Biochemist: The target is the TonB C-terminal domain-containing protein from Granicella sibirica.
Target sequence: MHITGSVRVAVVVQPNGLVAKAHALSGHPLLEPAAEQAVRKWKFAPGPGWSSNVVQVRFAFNQKSN
Starting antibody, heavy then light variable domain: VH: EVQLLESGGGLVQPGGSLRLSCAASGFTFSDYVMSWVRQAPGKGLEWVSAINSRGSSIYYADSVKGRFTISRDNSKNTLYLQMNSLRAEDTAVYYCVKLMSFRDPDDKYSGESWGRGTTVTVSS VL: QSVLTQPPSVSEAPGQRVTIACSGSSSNIGANLVSWYQQLPGKAPTLLIYYNNQRPSGVSDRFSGSKSGTSASLAISGLQSEDEADYYCAAFDNSLEELVFGGGTKVTVL

Computed backbone of the complex, before any changes:
């Protein structure tokens, strides 16, 4: 199966693990808003402060994706 | 409040060139993905091209690849479409589109907006 | 030939409910979120529904969207003369790497 469509998203994560902001960095421009919306629903491990991460959101043909 | 104002359309012969502009105001232009969508007379909508907020990612419909170039100047709040090697089937109203953003929940201009369109007629 | 298939037209009396089907494939509707657009006569399109069933601010709750498998549906309840327009479904297609639209459905209020 051919996998297409991948969006790298910079996230700002609150101490409670919730995503405060999501900014797509690369990928198909039409997928960027959807990728940002999707990662805003993710929950990261709680920590002592705010953090920044870059994650990859994949849009797979006939495959499950994050 | 959000305004997208296309210009640069006109009548051109096959093989000719046109440059479309879209002047944006009422929002932080540099934060948004922009796109061109066209509509041939009496026909439906066809996506043409999109460019991300920084201008670093650009995609085209197969029907226009190699002939059209999308670009943006964030210092001038302007989106462009350079159209070369025009064909009769490129005849359409061309719409400038600001996509939705989910980047920042505090952004009050996060919705999708369309301009009024500019007409391109390619006729021999 | 539009990639997504819609009926060319639907008609109903005022106050009634219409549904507009949008048929796609696993590479578009089956994999990605669906949007719907309204285009009033002589006007630019406007976003009516995004992400299958979400309404932008200012869009009446008479409009609703749904998705199942590779198909999507727009419903308009309480049909009014102001709803006479062309309606288009849209979704990203992973294989083409393009946004694809349906051919449009003209809604007529009888």
């Amino acid at each position: 199966m051919h996998i297409t469509g991948s969006v790298r998203v910079a996230v700002v994560v609150q101490p409670n693990g919730l995503v405060a902001k999501a900014h797509a960095l690369s990928g198909h421009p039409l997928l960027e808003p959807a990728a940002e919306q999707a990662v805003r629903k993710w929950k990261f491990a709680p920590g002592p402060g705010w953090s920044s991460n870059v994650v990859q959101v994949r849009f797979a043909f006939n495959q499950k994706s994050n | 409040e959000v305004q997208l104002l296309e210009s640069g359309g006109g009548l051109v012969q096959p093989g000719g060139s046109l440059r479309l502009s879209c002047a944006a105001s009422g929002f932080t232009f540099s934060d948004y993905v922009m796109s061109w969508v066209r509509q041939a007379p009496g026909k439906g909508l066809e996506w043409v091209s999109a460019i991300n907020s920084r201008g670093s990612s650009i995609y085209y419909a197969d029907s226009v690849k190699g002939r059209f170039t999308i670009s943006r100047d964030n210092s001038k709040n302007t989106l462009y479409l350079q159209m070369n090697s025009l064909r009769a089937e490129d005849t359409a109203v061309y719409y400038c589109v600001k996509l939705m953003s989910f980047r920042d929940p505090d952004d009050k201009y996060s919705g999708e907006s369309w301009g009024r369109g500019t007409t391109v007629t390619v006729s021999s | 030939q539009s990639v997504l298939t819609q009926p060319p037209s639907v008609s109903e009396a005022p106050g009634q409910r219409v549904t507009i089907a949008c048929s796609g494939s696993s590479s578009n509707i089956g994999a990605n979120l669906v949007s719907w657009y309204q285009q009033l006569p002589g006007k630019a399109p406007t976003l009516l529904i995004y992400y299958n069933n979400q309404r932008p601010s200012g869009v009446s709750d008479r409009f609703s969207g749904s998705k199942s498998g590779t198909s999507a549906s727009l419903a308009i309840s309480g049909l009014q003369s102001e709803d006479e327009a062309d309606y288009y479904c849209a979704a990203f297609d992973n294989s083409l790497e393009e946004l694809v639209f349906g051919g449009g459905t003209k809604v007529t209020v009888l």
Every structure and binding outcome discussed here is computed, not measured. Numbering runs sequentially along each chain. First step: does combining heavy-chain p.Met100Trp with light-chain p.Phe92Ile tend to improve or spoil binding?

Structural biologist: It is predicted to spoil it, by a large margin, so the starting antibody stays the current lead. Light-chain Phe92, in CDR-L3, lies against the target's His28, Leu30 and Leu31. Heavy-chain Met100, in CDR-H3, only grazes target Pro33. With both replacements, the model finds no reliable placement. Isoleucine is greasy but has no aromatic ring, which may matter here; the pair cannot be separated.

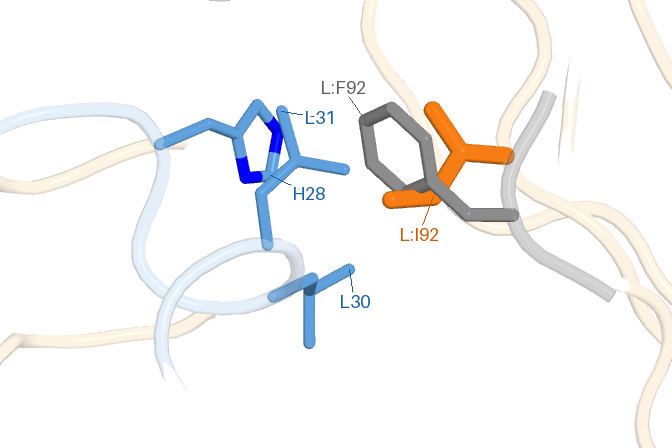
Light-chain p.Phe92Ile near target His28, Leu30 and Leu31, with the old side chain gray, the new one orange and the target's residues blue. These views use one predicted model apiece and draw its polar contacts as dashes; the text follows the consensus of the predictions, so the two can differ.

Biochemist: Classify heavy-chain p.Ser57Thr/p.Ser101Asp with light-chain p.Tyr51Trp: affinity-enhancing, affinity-reducing or neutral?

Structural biologist: Affinity-reducing by prediction, and strongly so; the current lead is unchanged. Light-chain Tyr51, in CDR-L2, touches target Ala34 and Gln37, and its side chain hydrogen-bonds to the backbone of Pro33 and Ala34. Heavy-chain Ser57, in CDR-H2, bonds to the backbone of target Gly27 and rests on Pro29, while Ser101, in CDR-H3, sits at the edge of Glu36. No dependable pose survives the trio. Tryptophan keeps an aromatic ring but lacks tyrosine's hydroxyl, a possible part of the loss.

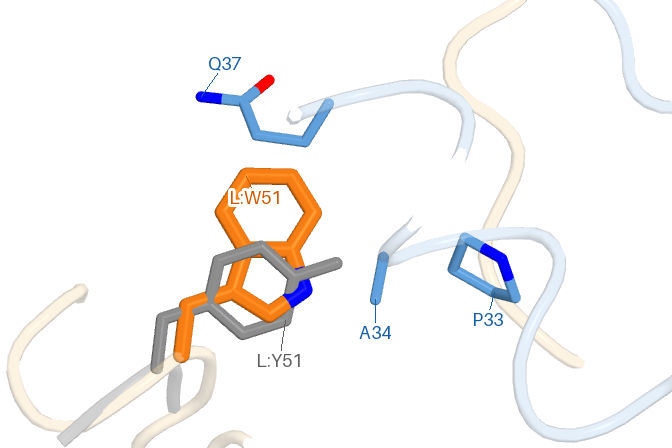
Light-chain p.Tyr51Trp beside target Pro33, Ala34 and Gln37.

Biochemist: Does light-chain p.Ser27Thr/p.Tyr51Arg make this a weaker binder?

Structural biologist: Yes, weaker, according to the prediction, though the drop is more moderate. The current lead holds. Thr27, in CDR-L1, gains contact with target Phe61, where Ser27 had no lasting one. Arg51 bonds to and touches Gln37, but tyrosine's contacts with Pro33 and Ala34 disappear. Arginine also comes near target Lys41, and repulsion between the two positive charges may contribute.

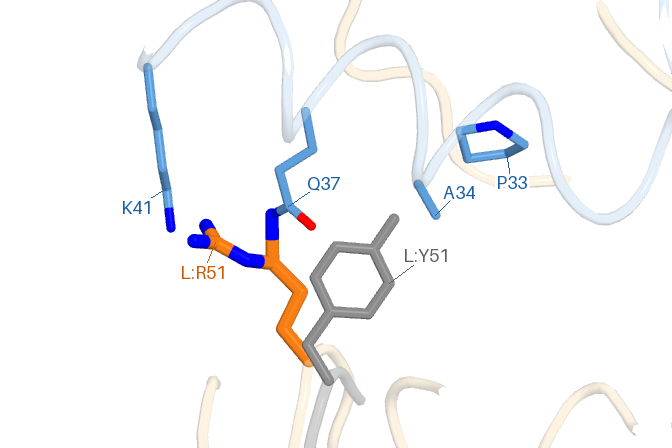
Light-chain p.Tyr51Arg with target Pro33, Ala34, Gln37 and Lys41.

Biochemist: Would heavy-chain p.Asn52Arg together with light-chain p.Tyr51Asp improve or spoil binding?

Structural biologist: Spoil it, and badly, the prediction says; the current lead remains. Heavy-chain Asn52, in CDR-H2, rests against target Pro29, and light-chain Tyr51 makes the Pro33, Ala34 and Gln37 contacts already described. Neither new side chain has a trustworthy position in the model. Both bring charge to places served by uncharged side chains, a plausible but unseparated cause.

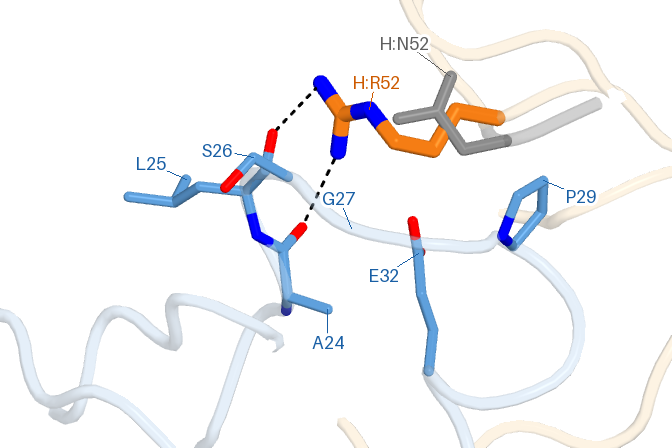
Heavy-chain p.Asn52Arg near target Ala24, Leu25, Ser26, Gly27, Pro29 and Glu32.

Biochemist: Classify heavy-chain p.Arg103Ala with light-chain p.Asn94Ser/p.Leu99Lys.

Structural biologist: Predicted affinity-enhancing. All three replacements carry forward in a new current lead. Heavy-chain Arg103, in CDR-H3, touches target Ala22 and His23 and has a side-chain bond to His23. Ala103 loses that bond and the Ala22 packing, yet still touches His23 and keeps its backbone hydrogen bonds to Ala22 and Glu36. In CDR-L3, Ser94 still meets Phe61, and Lys99, like Leu99, only skims Leu30. The contacts therefore show no clear source for the gain.

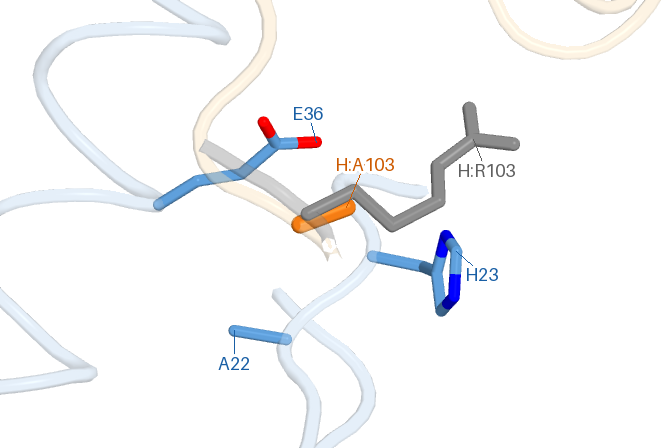
Heavy-chain p.Arg103Ala with target Ala22, His23 and Glu36.

Biochemist: Is the binder weaker with heavy-chain p.Ile58Thr/p.Tyr59Asn/p.Leu99Arg?

Structural biologist: Much weaker, as modelled, so the current lead stands. Tyr59, in CDR-H2, covers target His28 and Pro29. Asn59 gains a hydrogen bond to His28 but loses Pro29. In CDR-H3, Leu99 sits firmly on Leu30, whereas Arg99 makes only marginal contact. Position 58 stays peripheral to Pro29. Elsewhere, Phe102 loses its contacts with Glu36, and Val33 no longer reaches Glu32, though Asn52 now does. Swapping nonpolar surface for polar groups probably suits this patch poorly.

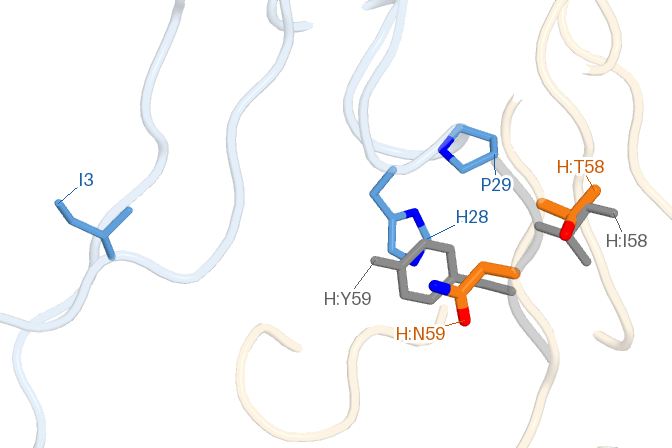
Heavy-chain p.Ile58Thr/p.Tyr59Asn near target Ile3, His28 and Pro29.

Biochemist: Next, heavy-chain p.Phe102Tyr with light-chain p.Tyr51Glu: improvement or harm?

Structural biologist: Harm is expected, of plain rather than drastic size; the current lead is kept. In CDR-H3, Tyr102 retains all of Phe102's listed contacts: packing on target Pro33, Glu36 and Gln37, plus the backbone hydrogen bond to Glu36. Light-chain Glu51 bonds to Gln37 but gives up Ala34. The visible loss is thus at light-chain 51, perhaps because glutamate has no aromatic ring, although the pair was not tested apart.

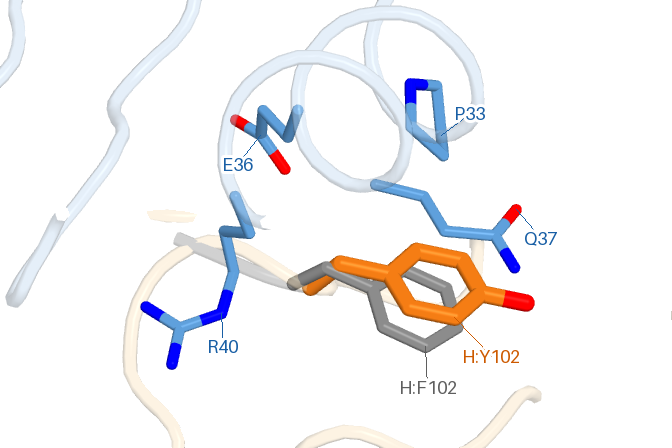
Heavy-chain p.Phe102Tyr with target Pro33, Glu36, Gln37 and Arg40.

Biochemist: Classify heavy-chain p.Tyr59Ser/p.Met100Asp.

Structural biologist: Strongly affinity-reducing in the prediction, leaving the current lead in place. Ser59 bonds to target His28 but, being small, no longer covers Pro29. Position 100 remains at the fringe of Pro33 with either side chain. Further away, Asn52 moves its contact from Pro29 to Glu32, and light-chain Tyr51 loses Ala34. The missing aromatic surface at 59 may be one reason.

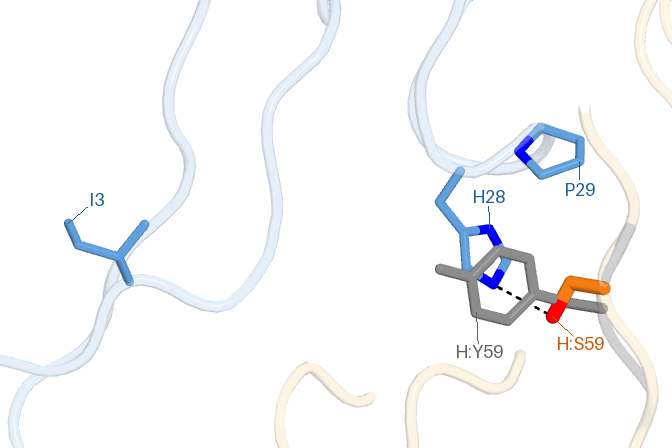
Heavy-chain p.Tyr59Ser near target Ile3, His28 and Pro29.

Biochemist: Does heavy-chain p.Val33Phe/p.Tyr59Ser make a weaker binder?

Structural biologist: Yes, far weaker by prediction, and the current lead persists. Val33, in CDR-H1, fits against target Pro29 and Glu32, close to Tyr59's contacts with His28 and Pro29. The model cannot place the double variant with confidence. Phenylalanine is much larger than valine and may crowd this spot, but Ser59 changes at the same time.

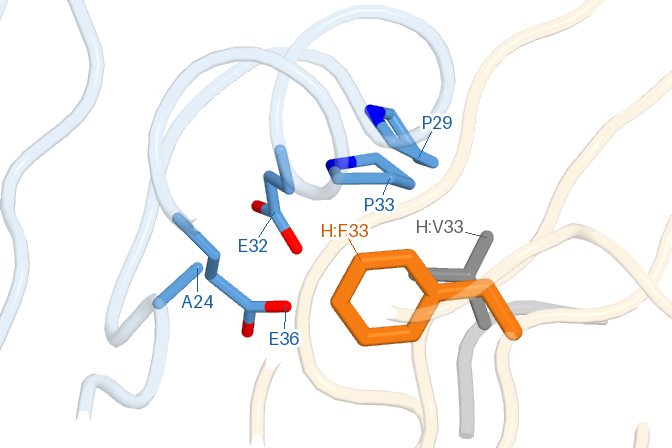
Heavy-chain p.Val33Phe with target Ala24, Pro29, Glu32, Pro33 and Glu36.

Biochemist: What about heavy-chain p.Ala103Glu with light-chain p.Ser94Tyr/p.Ser95Tyr: better or worse binding?

Structural biologist: Seemingly neither; predicted binding is about the same, and the current lead is retained. Glu103 adds a side-chain bond to target His23 and contact with Ala22, but lies near the like-charged Glu36. Light-chain Tyr94 spreads over Leu31, Phe59 and Phe61, while Tyr95 loses Ser95's slight touch on Phe61. Asn52 also gains Glu32. Charge repulsion may offset some of the added contact.

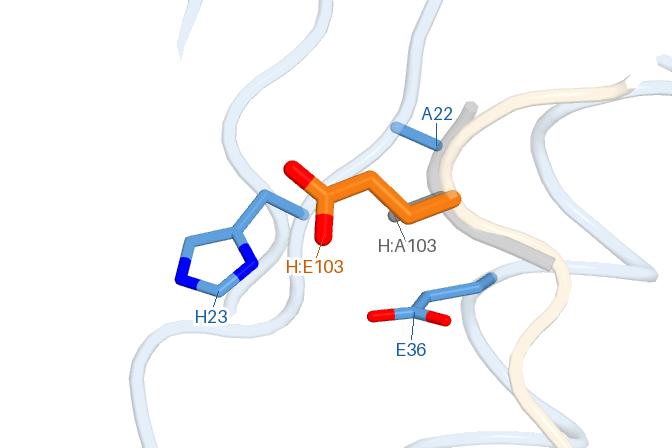
Heavy-chain p.Ala103Glu with target Ala22, His23 and Glu36.

Biochemist: Classify heavy-chain p.Leu99Ile/p.Pro105Gln with light-chain p.Phe92Gln.

Structural biologist: Affinity-reducing, with a large predicted loss; the current lead does not change. Leu99 sits on target Leu30, Pro105 on Arg40, and light-chain Phe92 on His28, Leu30 and Leu31. The combined variant has no well-defined pose. Glutamine brings polarity and no ring to the leucines, a likely handicap, but the three effects are not isolated.

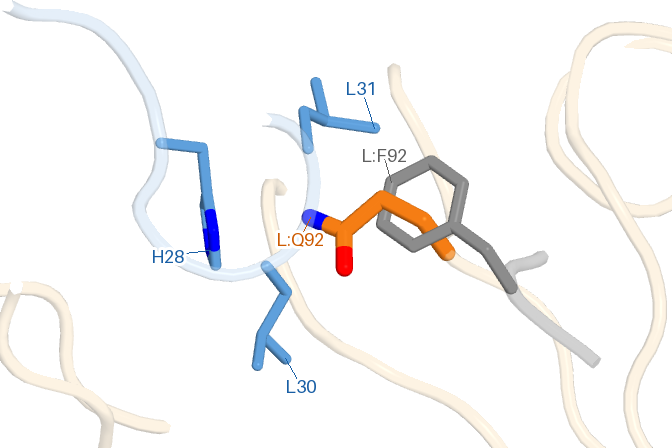
Light-chain p.Phe92Gln near target His28, Leu30 and Leu31.

Biochemist: Is binding weaker with heavy-chain p.Tyr59Asp/p.Phe102Met and light-chain p.Glu98Asp?

Structural biologist: Weaker by a wide margin, the prediction indicates, so the current lead stays. Tyr59 covers target His28 and Pro29; Phe102 packs against Pro33, Glu36 and Gln37. Light-chain Glu98 is only marginally near Leu30. Once all three change, the modelled placement is unreliable. Losing two aromatic rings at once is a reasonable suspect.

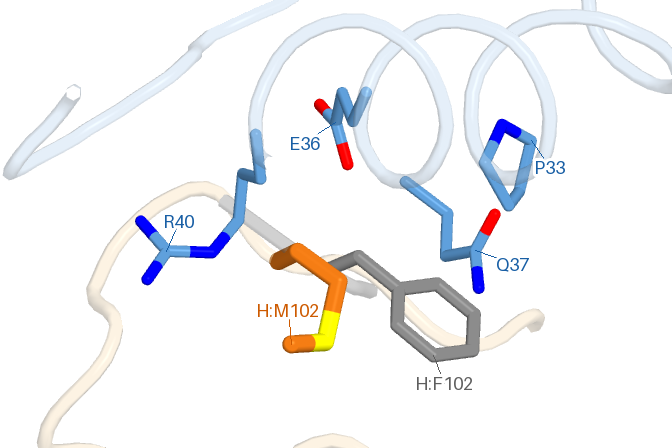
Heavy-chain p.Phe102Met laid onto the earlier design's pose, with target Pro33, Glu36, Gln37 and Arg40.

Biochemist: Does heavy-chain p.Arg54Trp/p.Tyr59Leu/p.Ala103Asn improve or spoil binding?

Structural biologist: It is predicted to spoil it severely, and the current lead survives. Arg54, in CDR-H2, has a side-chain hydrogen bond to the backbone of target Leu25. Tyr59 covers His28 and Pro29, and Ala103 touches His23 while its backbone bonds to Ala22 and Glu36. No replacement gets a confident position. Leucine is nonpolar but not aromatic, so greasiness alone may not replace Tyr59.

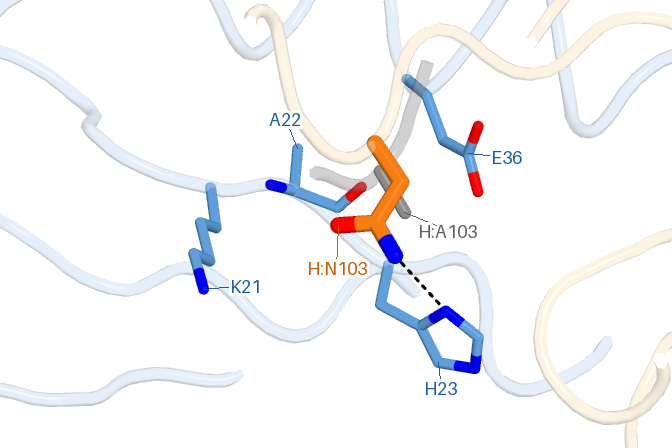
Heavy-chain p.Ala103Asn with target Lys21, Ala22, His23 and Glu36.

Biochemist: Classify light-chain p.Gln54Asn/p.Glu97Gln.

Structural biologist: Affinity-enhancing, by prediction. Both replacements join the earlier three in a new current lead. In CDR-L3, Glu97 has only a backbone hydrogen bond to target His28. Gln97 keeps it, packs on His28 and adds a side-chain bond to the backbone of Thr4. Nearby Ser94 also gains a bond to Thr4. Position 54, in CDR-L2, has no lasting target contact before or after. Glutamine's uncharged amide probably suits this edge, though the two changes come together.

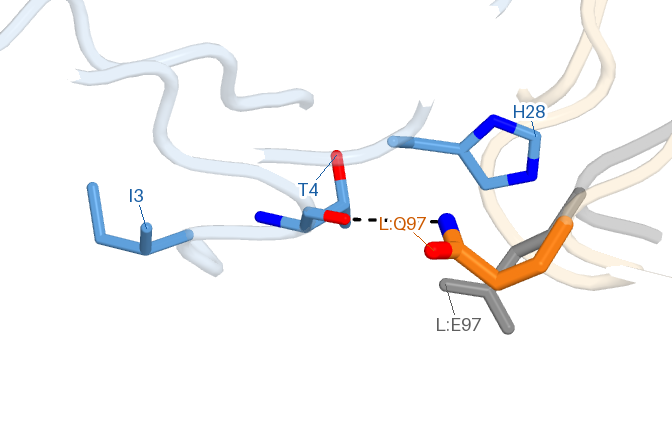
Light-chain p.Glu97Gln with target Ile3, Thr4 and His28.

Biochemist: Does heavy-chain p.Met100Phe with light-chain p.Lys99Leu weaken the binder?

Structural biologist: Yes, the prediction is weaker binding, and the current lead is not replaced. Phe100 still only brushes target Pro33, and Leu99, a return to the starting residue, still only brushes Leu30. These contacts do not explain the decline.

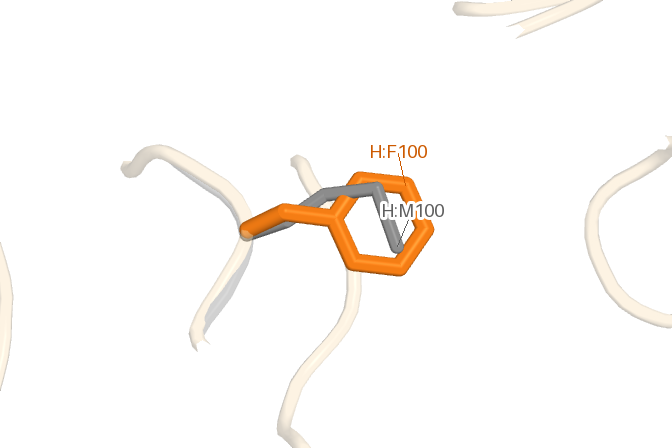
Heavy-chain p.Met100Phe, with no target residue close enough to be drawn.

Biochemist: Which design is best overall, and what does this target want?

Structural biologist: The best carries heavy-chain p.Arg103Ala and light-chain p.Gln54Asn/p.Asn94Ser/p.Glu97Gln/p.Leu99Lys. It is predicted to bind far better than the start, with moderate confidence in its interface.
Final antibody, heavy then light variable domain: VH: EVQLLESGGGLVQPGGSLRLSCAASGFTFSDYVMSWVRQAPGKGLEWVSAINSRGSSIYYADSVKGRFTISRDNSKNTLYLQMNSLRAEDTAVYYCVKLMSFADPDDKYSGESWGRGTTVTVSS VL: QSVLTQPPSVSEAPGQRVTIACSGSSSNIGANLVSWYQQLPGKAPTLLIYYNNNRPSGVSDRFSGSKSGTSASLAISGLQSEDEADYYCAAFDSSLQEKVFGGGTKVTVL

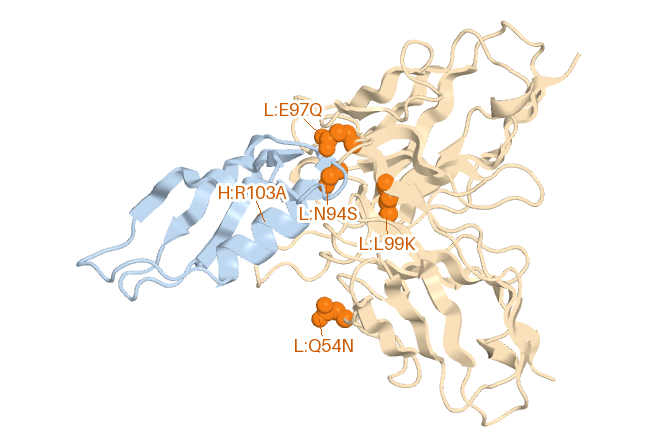
The whole final complex, with the target pale blue, the binder pale orange and the side chains that differ from the start shown as orange spheres.

Structural biologist: The predictions favor a mostly nonpolar, aromatic-rich surface over the target's His28 to Gln37 stretch. Heavy-chain Tyr59 and light-chain Phe92 are best kept aromatic: every variant without the ring scores far worse, though always alongside other changes. Light-chain Tyr51 is best left as tyrosine, since tryptophan, arginine, aspartate and glutamate all accompany losses. Heavy-chain Phe102 also looks worth keeping, but tyrosine preserves its contacts, so its own effect is unclear.

Heavy-chain Val33 and Leu99 supply compact nonpolar contacts; bulk at 33 and charge at 99 look risky. Heavy-chain Asp104 pairs with target Lys21 in a salt bridge that was never varied. At heavy-chain 103, a small alanine suffices, with the backbone making key bonds; glutamate is neutral in its combination, and asparagine appears only in a failing one. At the edge, light-chain Gln97 and Ser94 offer uncharged polar groups to Thr4.

What to avoid is trading the aromatic contacts for small or charged groups, or placing like charges near target Lys41 or Glu36. Because replacements nearly always came in groups, these remain leanings, not proven rules for single positions.